Shaping a nanobody against a DUF4258 domain-containing protein

Target, a DUF4258 domain-containing protein from Bdellovibrionales (possibly a single domain of it): MPIKKVTVIQDVITALEGGALIPSKHALLQMKERNIDLSDVEEAVYRAVREEQKDSLTEQGMDWKYAIRGMNDNGDKDLRLVVVYLDAPKMLLVTAIDKNK

Starting nanobody: QVQLVESGGGLVQAGGSLRLSCAASGSISIILRMGWYRQAPGKERELVAAILASSRTTYADSVKGRFTISRDNAKNTVYLQMNSLKPEDTAVYYCNFGVLVAAAGSYEAEDYWGKGTPVTVSS

The predicted pose of the binder on its target:
Amino acid sequence: MPIKKVTVIQDVITALEGGALIPSKHALLQMKERNIDLSDVEEAVYRAVREEQKDSLTEQGMDWKYAIRGMNDNGDKDLRLVVVYLDAPKMLLVTAIDKNK
Amino acid sequence: QVQLVESGGGLVQAGGSLRLSCAASGSISIILRMGWYRQAPGKERELVAAILASSRTTYADSVKGRFTISRDNAKNTVYLQMNSLKPEDTAVYYCNFGVLVAAAGSYEAEDYWGKGTPVTVSS
Repeated sequence: MPIKKVTVIQDVITALEGGALIPSKHALLQMKERNIDLSDVEEAVYRAVREEQKDSLTEQGMDWKYAIRGMNDNGDKDLRLVVVYLDAPKMLLVTAIDKNK
Repeated sequence: QVQLVESGGGLVQAGGSLRLSCAASGSISIILRMGWYRQAPGKERELVAAILASSRTTYADSVKGRFTISRDNAKNTVYLQMNSLKPEDTAVYYCNFGVLVAAAGSYEAEDYWGKGTPVTVSS
């Protein structure tokens, strides 16, 4: 079992501020379907807390997918964001879910 | 093809102000981040300011309270208002756009850089 990172929120903020939080094709499509824009994601990251119970392994079991949860600035979207580490400093956003549907 | 063009640099006395502009030409996909970097002679390039899609900004400690980054999304243009300039601000200033580009069935973040605009602050 791969070792879990313990600085996930700080690492996502660092990636975001460096332009290195990269949405996957899947995440971009889901965001369009759910009316989530990049501003919502950014705002949620700055308010995020860990949802460790929602962490999961990738299909090959070699990496962790990390869940974080935060509201946008307007408070109308409560996002679960799922991220994976890439080559530092890059991170991949694999899913964005609005829990206030 | 995307090209970044800086303007607004020059020579100014300490305590003065300059406003830098950087406009992108060509087709741009999703912009992740716009920013300004600077490089003084004999030093490494350093971040000065960045602005995100949410309009959240970050600044180097040395410029906080004196410099303001802003953008005009309709013109794909980023600005740096530089007030209370000091001789230590003397550098070549480069604009930078972090852009999402398609790559091999996924996306990558690519950095686009301007050619730089020199700023000289005399005492």

The site combines a stretch of the target from L16 to L28 with a helical surface bearing L38, S39, E42, E43 and Y46. All structures and effects on binding described here come from computation, not measurement. Residues are numbered sequentially along each chain, not by an antibody scheme.

At the start, the binder's CDR1 sets I30 against target L28 and L38, and L32 and R33 against target G19. In CDR2, binder L52, A53 and S54 gather around target E42, while R56 reaches target Y46 and D73. In CDR3, binder L100 meets target P23, Y107 meets target K25 and L28, and A109 meets target I22. Every change is to the binder, and each variant is compared with the baseline, the best design up to that point.

Q: What does R33L/S54A, spanning CDR1 and CDR2, do?

A: Predicted affinity is lower, and the baseline stays. Leucine still touches target G19 but gives up arginine's contact with G18 and its hydrogen bond to the E17 backbone. Alanine keeps a backbone hydrogen bond to target E42 but lacks the hydroxyl for a second. New packing on target E17 and E43 apparently fails to repay these losses, though neither change is tested alone.

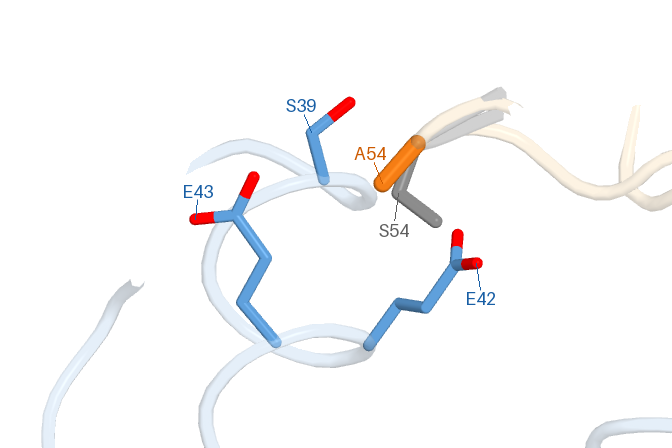
S54A beside target S39, E42 and E43, with the old side chain in gray, the new one in orange and target residues in blue. Throughout, dashed lines are the polar contacts of just the one model drawn; some don't hold up in repeat predictions, and the text doesn't count them.

Q: How does R33Y/R56K, replacing an arginine in each of those loops, fare?

A: The modelled interface deteriorates sharply, and the variant cannot be placed reliably. In the baseline, R33 bonds to the backbone of target E17 and R56 forms a salt bridge with target D73. Tyrosine drops the charge, while lysine keeps it on a different tip, and either could be responsible.

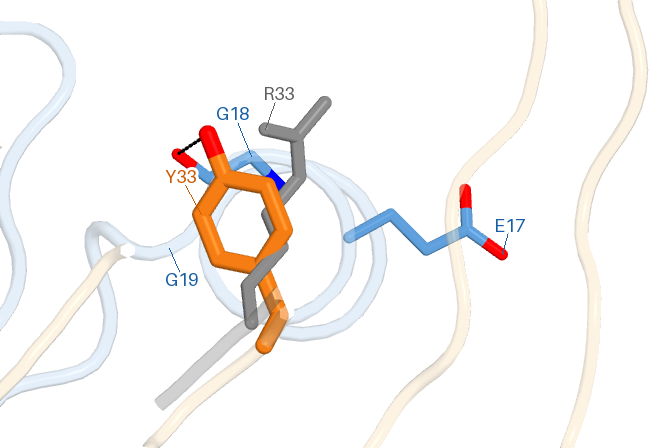
R33Y with target E17, G18 and G19.

Q: What about S54Q alone, in CDR2?

A: It is computed to be very unfavorable. Serine sits against target S39 and bonds to target E42 through both backbone and hydroxyl. With glutamine no dependable binding geometry emerges, which suggests that a longer polar side chain cannot reproduce this close arrangement.

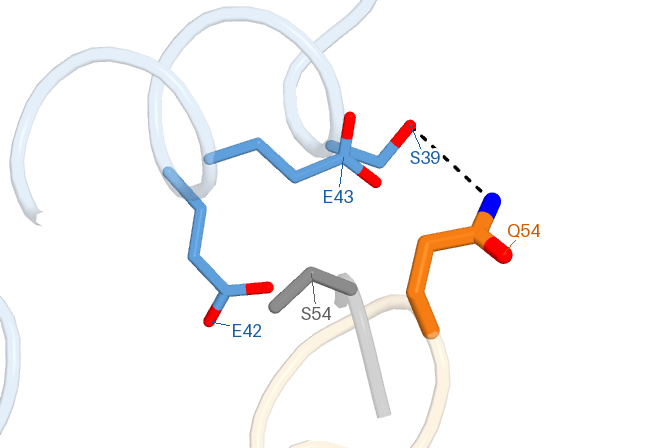
S54Q with target S39, E42 and E43.

Q: What happens with I30F in CDR1?

A: Predicted affinity is much lower. Phenylalanine rests on target L28 and L38 just as isoleucine does, while binder Y107 loses contact with target K25. The ring may disturb the neighboring CDR3, but the contacts do little to explain so large a drop.

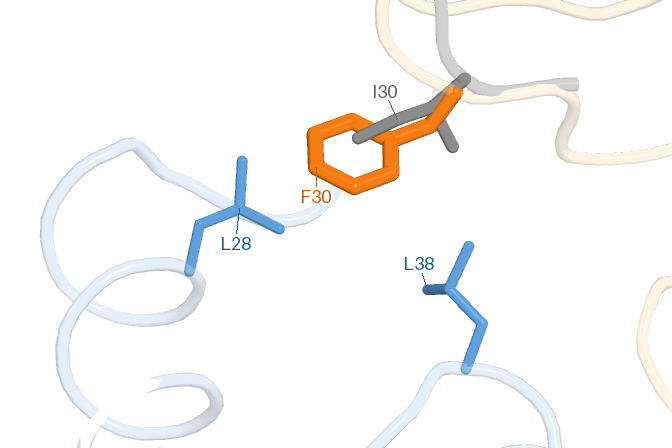
I30F with target L28 and L38.

Q: How does the design respond to S54D in CDR2?

A: The modelled interface deteriorates greatly, leaving the binder's position uncertain. Aspartate replaces a hydroxyl that bonds to target E42 with a negative charge near both E42 and E43. Repulsion and the loss of a hydrogen bond donor are plausible causes.

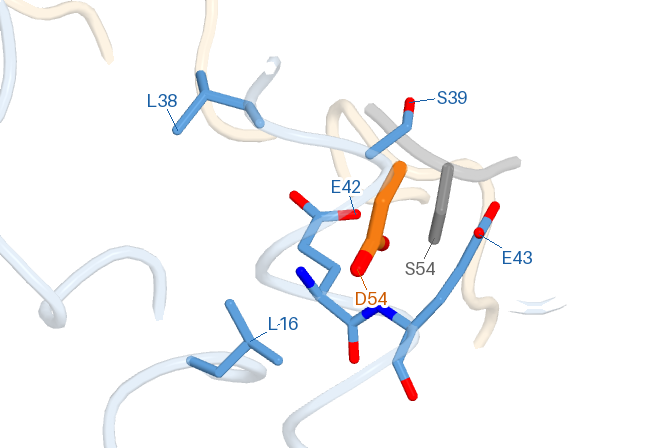
S54D laid onto the baseline's pose, with target L16, L38, S39, E42 and E43.

Q: And I30Y, another aromatic side chain in CDR1?

A: Predicted affinity is about the same, so isoleucine stays. Tyrosine covers the same two target leucines, L28 and L38. This patch can therefore accommodate a ring in the model, and the contacts leave unclear why tyrosine does so much better than phenylalanine.

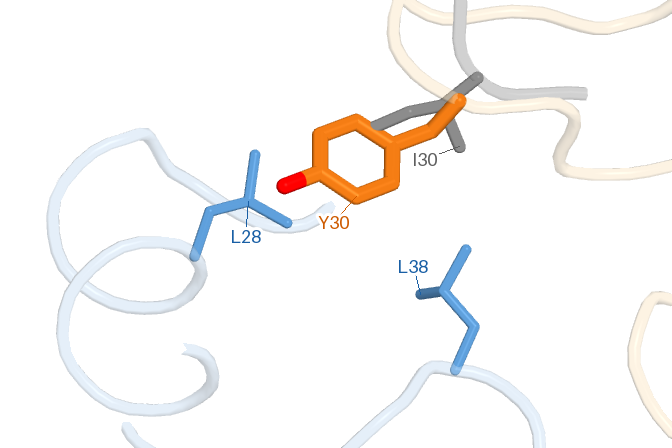
I30Y with target L28 and L38.

Q: What comes of L32S/R56H, in CDR1 and CDR2?

A: The pair is computed to be unfavorable. Leucine lies against target G19, whereas the smaller serine only grazes the surface. Histidine stays on target Y46 but loses the salt bridge to D73. A new backbone hydrogen bond from binder A103 to target K25 does not make up the difference, and the cost cannot be assigned to one change.

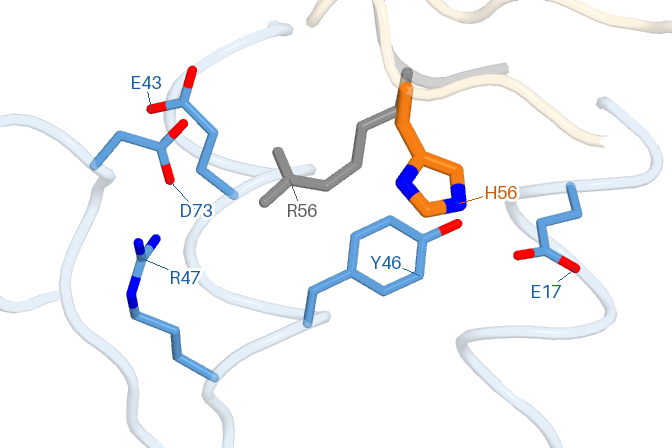
R56H with target E17, E43, Y46, R47 and D73.

Q: What do the adjacent CDR1 changes I31M/L32E do?

A: Predicted affinity is far lower, and no trustworthy complex is found. In the baseline, I31 only brushes target L38, while L32 covers target G19. Glutamate puts a charge in place of that nonpolar contact at an already acidic site, a likely liability, although methionine may contribute.

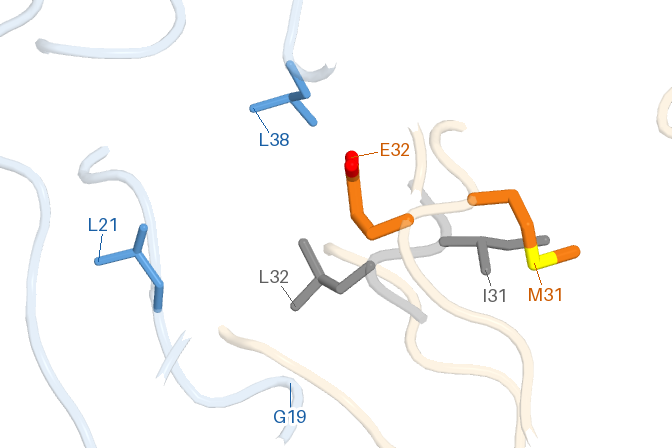
I31M/L32E with target G19, L21 and L38.

Q: How does S54P/Y107N/E108G, across CDR2 and CDR3, turn out?

A: It is computed to be strongly unfavorable, with no clear placement on the target. Proline has neither the backbone NH nor the hydroxyl that serine can offer target E42. Asparagine lacks the ring that Y107 lays on target K25 and L28, and glycine removes a marginal contact with target K90. Any of these could matter.

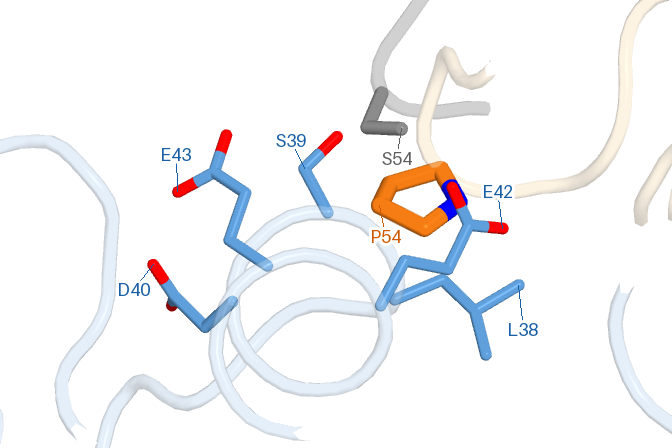
S54P laid onto the baseline's pose, with target L38, S39, D40, E42 and E43.

Q: What is the effect of T58I/L100F, also in CDR2 and CDR3?

A: The modelled interface deteriorates severely, and the new contacts cannot be read with confidence. Beforehand, T58 scarcely reaches target E17 and L100 sits on target P23. Phenylalanine might crowd the proline, or isoleucine might suit the glutamate poorly, but both ideas are conjecture.

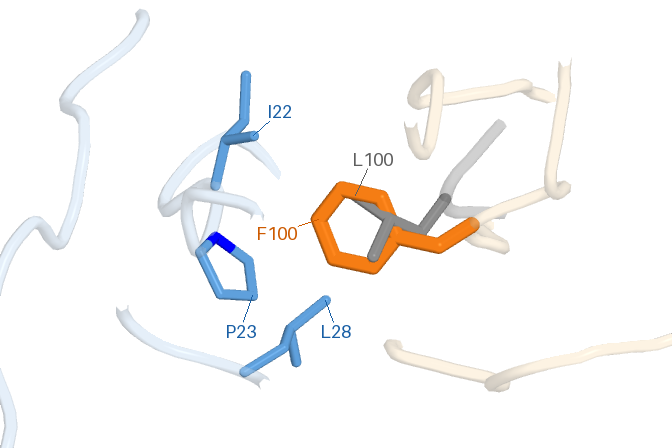
L100F with target I22, P23 and L28.

Q: What does A53N in CDR2 do?

A: Predicted affinity is much higher, and this variant becomes the baseline. Alanine offers only a backbone hydrogen bond to target E42. Asparagine keeps it and adds a side-chain bond to E42, a backbone bond with target S39 and packing against target L38. Its neutral amide can donate a hydrogen bond to a carboxylate, which probably explains the fit. As the only change, it earns the credit.

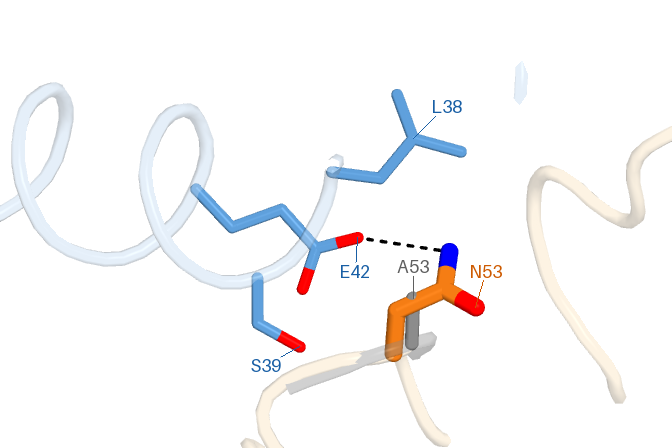
A53N with target L38, S39 and E42.

Q: With N53 in place, how does R56N in the same loop fare?

A: This change is computed to be highly unfavorable. Arginine lies along target E43 and Y46 and pairs with D73, despite the like charge of target R47 nearby. Asparagine retains only the Y46 contact. The shorter side chain seems to surrender interactions without supplying replacements.

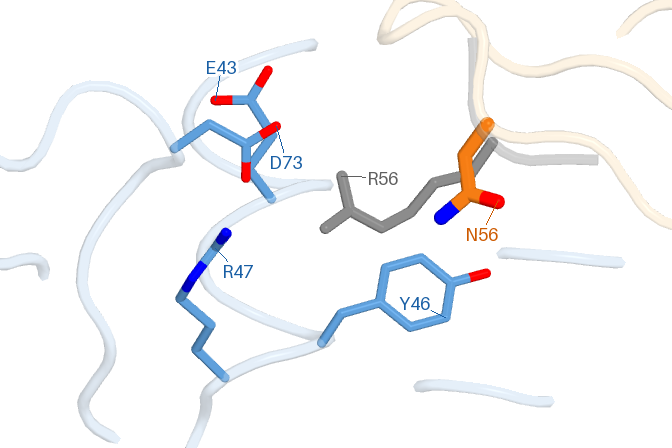
R56N with target E43, Y46, R47 and D73.

Q: What about S55G/R56H/S106G, in CDR2 and CDR3?

A: The modelled interface improves, and all three changes are carried forward. Histidine gives up the salt bridge with target D73, but stays against Y46, hydrogen bonds to target E17 and Y46, and removes arginine's charge from beside target R47. Binder T58 now rests on target E17, and binder E108 pairs with target K90.

Neither glycine makes a lasting contact, though both may let the loops settle differently. Histidine makes no such hydrogen bonds in L32S/R56H, so its value appears to depend on its surroundings.

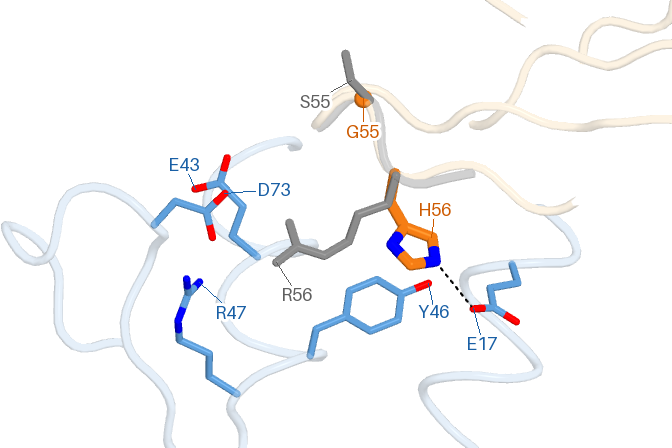
S55G/R56H with target E17, E43, Y46, R47 and D73.

Q: What follows from L32R/R33K in CDR1?

A: Predicted affinity is far lower. R32 gains a hydrogen bond to the backbone of target G19 and touches I22, but K33 loses the bond to target E17 and retains only G18. Binder L100 picks up target L28, while binder N53, Y107 and E108 lose target L38, K25 and K90 respectively. The local gains seem to come at the price of a poorer fit across the site.

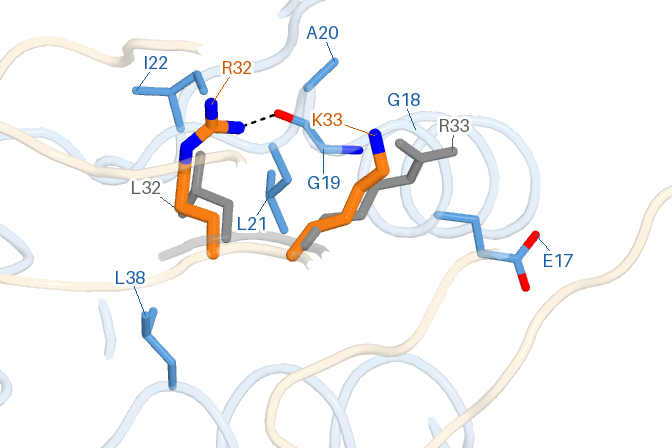
L32R/R33K with target E17 through I22, and L38.

Q: How does I31L, an exchange of isomers in CDR1, compare?

A: It is computed to be unfavorable. Either side chain only skims target L38. Elsewhere, binder R33 gains a bond to the backbone of target G18, but N53 leaves target L38 and the salt bridge from E108 to target K90 disappears. Position 31 may act indirectly, by shaping the loop.

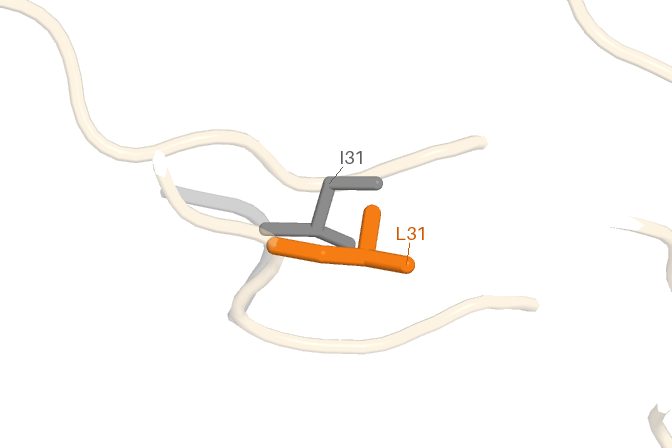
I31L, with no target residue close enough to be drawn.

Q: What do the CDR3 changes G98I/A104R bring?

A: Predicted affinity is higher, and both join the baseline. Glycine at 98 has no stable contact, whereas isoleucine reaches target G19, where the absence of a side chain leaves backbone open to packing. Position 104 has no persistent target partner before or after. The contacts point to I98, but the two changes are not separated.

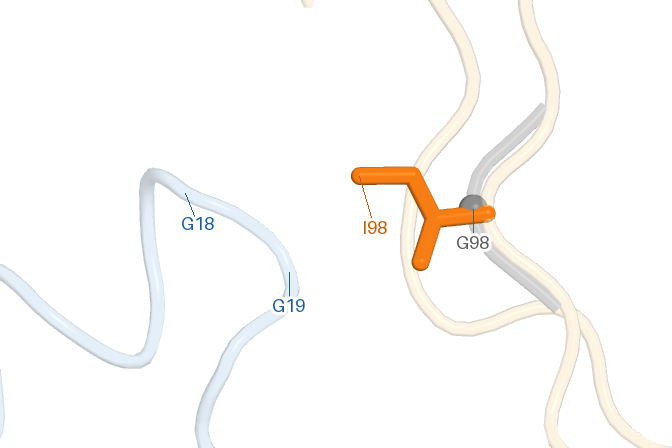
G98I with target G18 and G19.

Q: What is the result of I30M/S54T, in CDR1 and CDR2?

A: The modelled interface deteriorates, so neither is kept. Methionine preserves the contacts with target L28 and L38, and threonine keeps both bonds to target E42. Binder L32, L52 and L100 even gain packing, but N53 loses its contact with target L38 and its backbone bond with target S39. One or both changes may nudge that asparagine out of place.

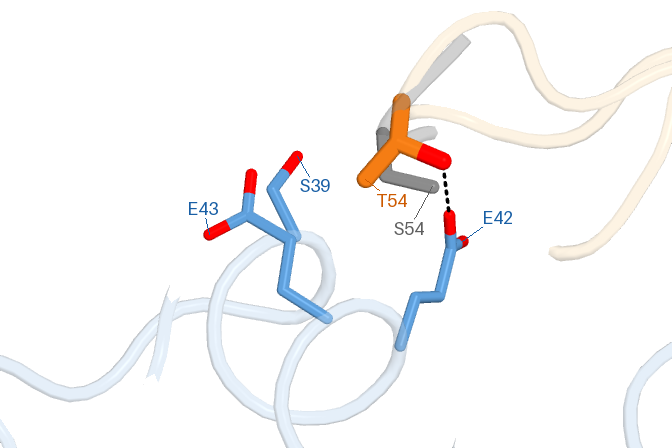
S54T with target S39, E42 and E43.

Q: Which design is best overall?

A: It carries A53N/S55G/R56H/G98I/A104R/S106G. Its predicted affinity is much higher than that of the start, and its interface is modelled with confidence.

Final nanobody: QVQLVESGGGLVQAGGSLRLSCAASGSISIILRMGWYRQAPGKERELVAAILNSGHTTYADSVKGRFTISRDNAKNTVYLQMNSLKPEDTAVYYCNFIVLVAARGGYEAEDYWGKGTPVTVSS

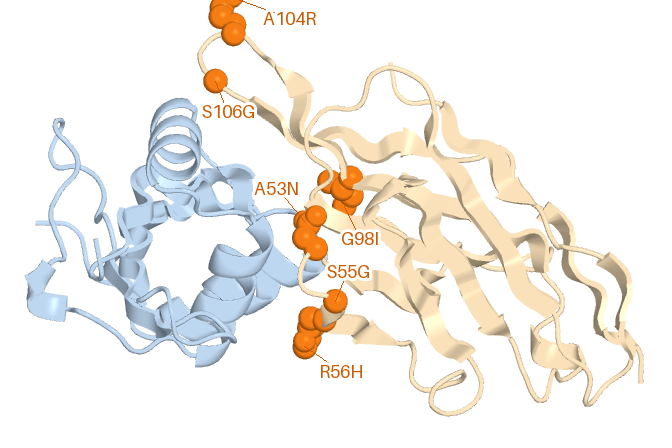
The whole final complex, with the target in pale blue, the binder in pale orange and side chains that differ from the start as orange spheres.

Q: What does this target want from a binder?

A: The predictions favor compact, neutral hydrogen bond donors around target E42: asparagine at binder position 53, the one gain traced to a single change, and serine at 54. At 56 they favor a side chain that lies on target Y46 and also makes polar contacts, as histidine does alongside G55 and G106. Binder R33 supplies a bond to the backbone of target E17.

Around this polar core, the favored design uses hydrophobic packing: binder I30 on target L28 and L38, L32 and I98 on target G19, L52 on target L16, L100 on target P23, and Y107 on target K25 and L28.

The predictions argue against glutamine or aspartate at binder position 54, asparagine at 56, leucine at 31 and phenylalanine at 30, although tyrosine is tolerated there. Replacing binder L32, R33, L100 or Y107 also looks risky, but that evidence comes only from combined changes. Extra contacts are not favored when they come with a disturbed network around binder N53.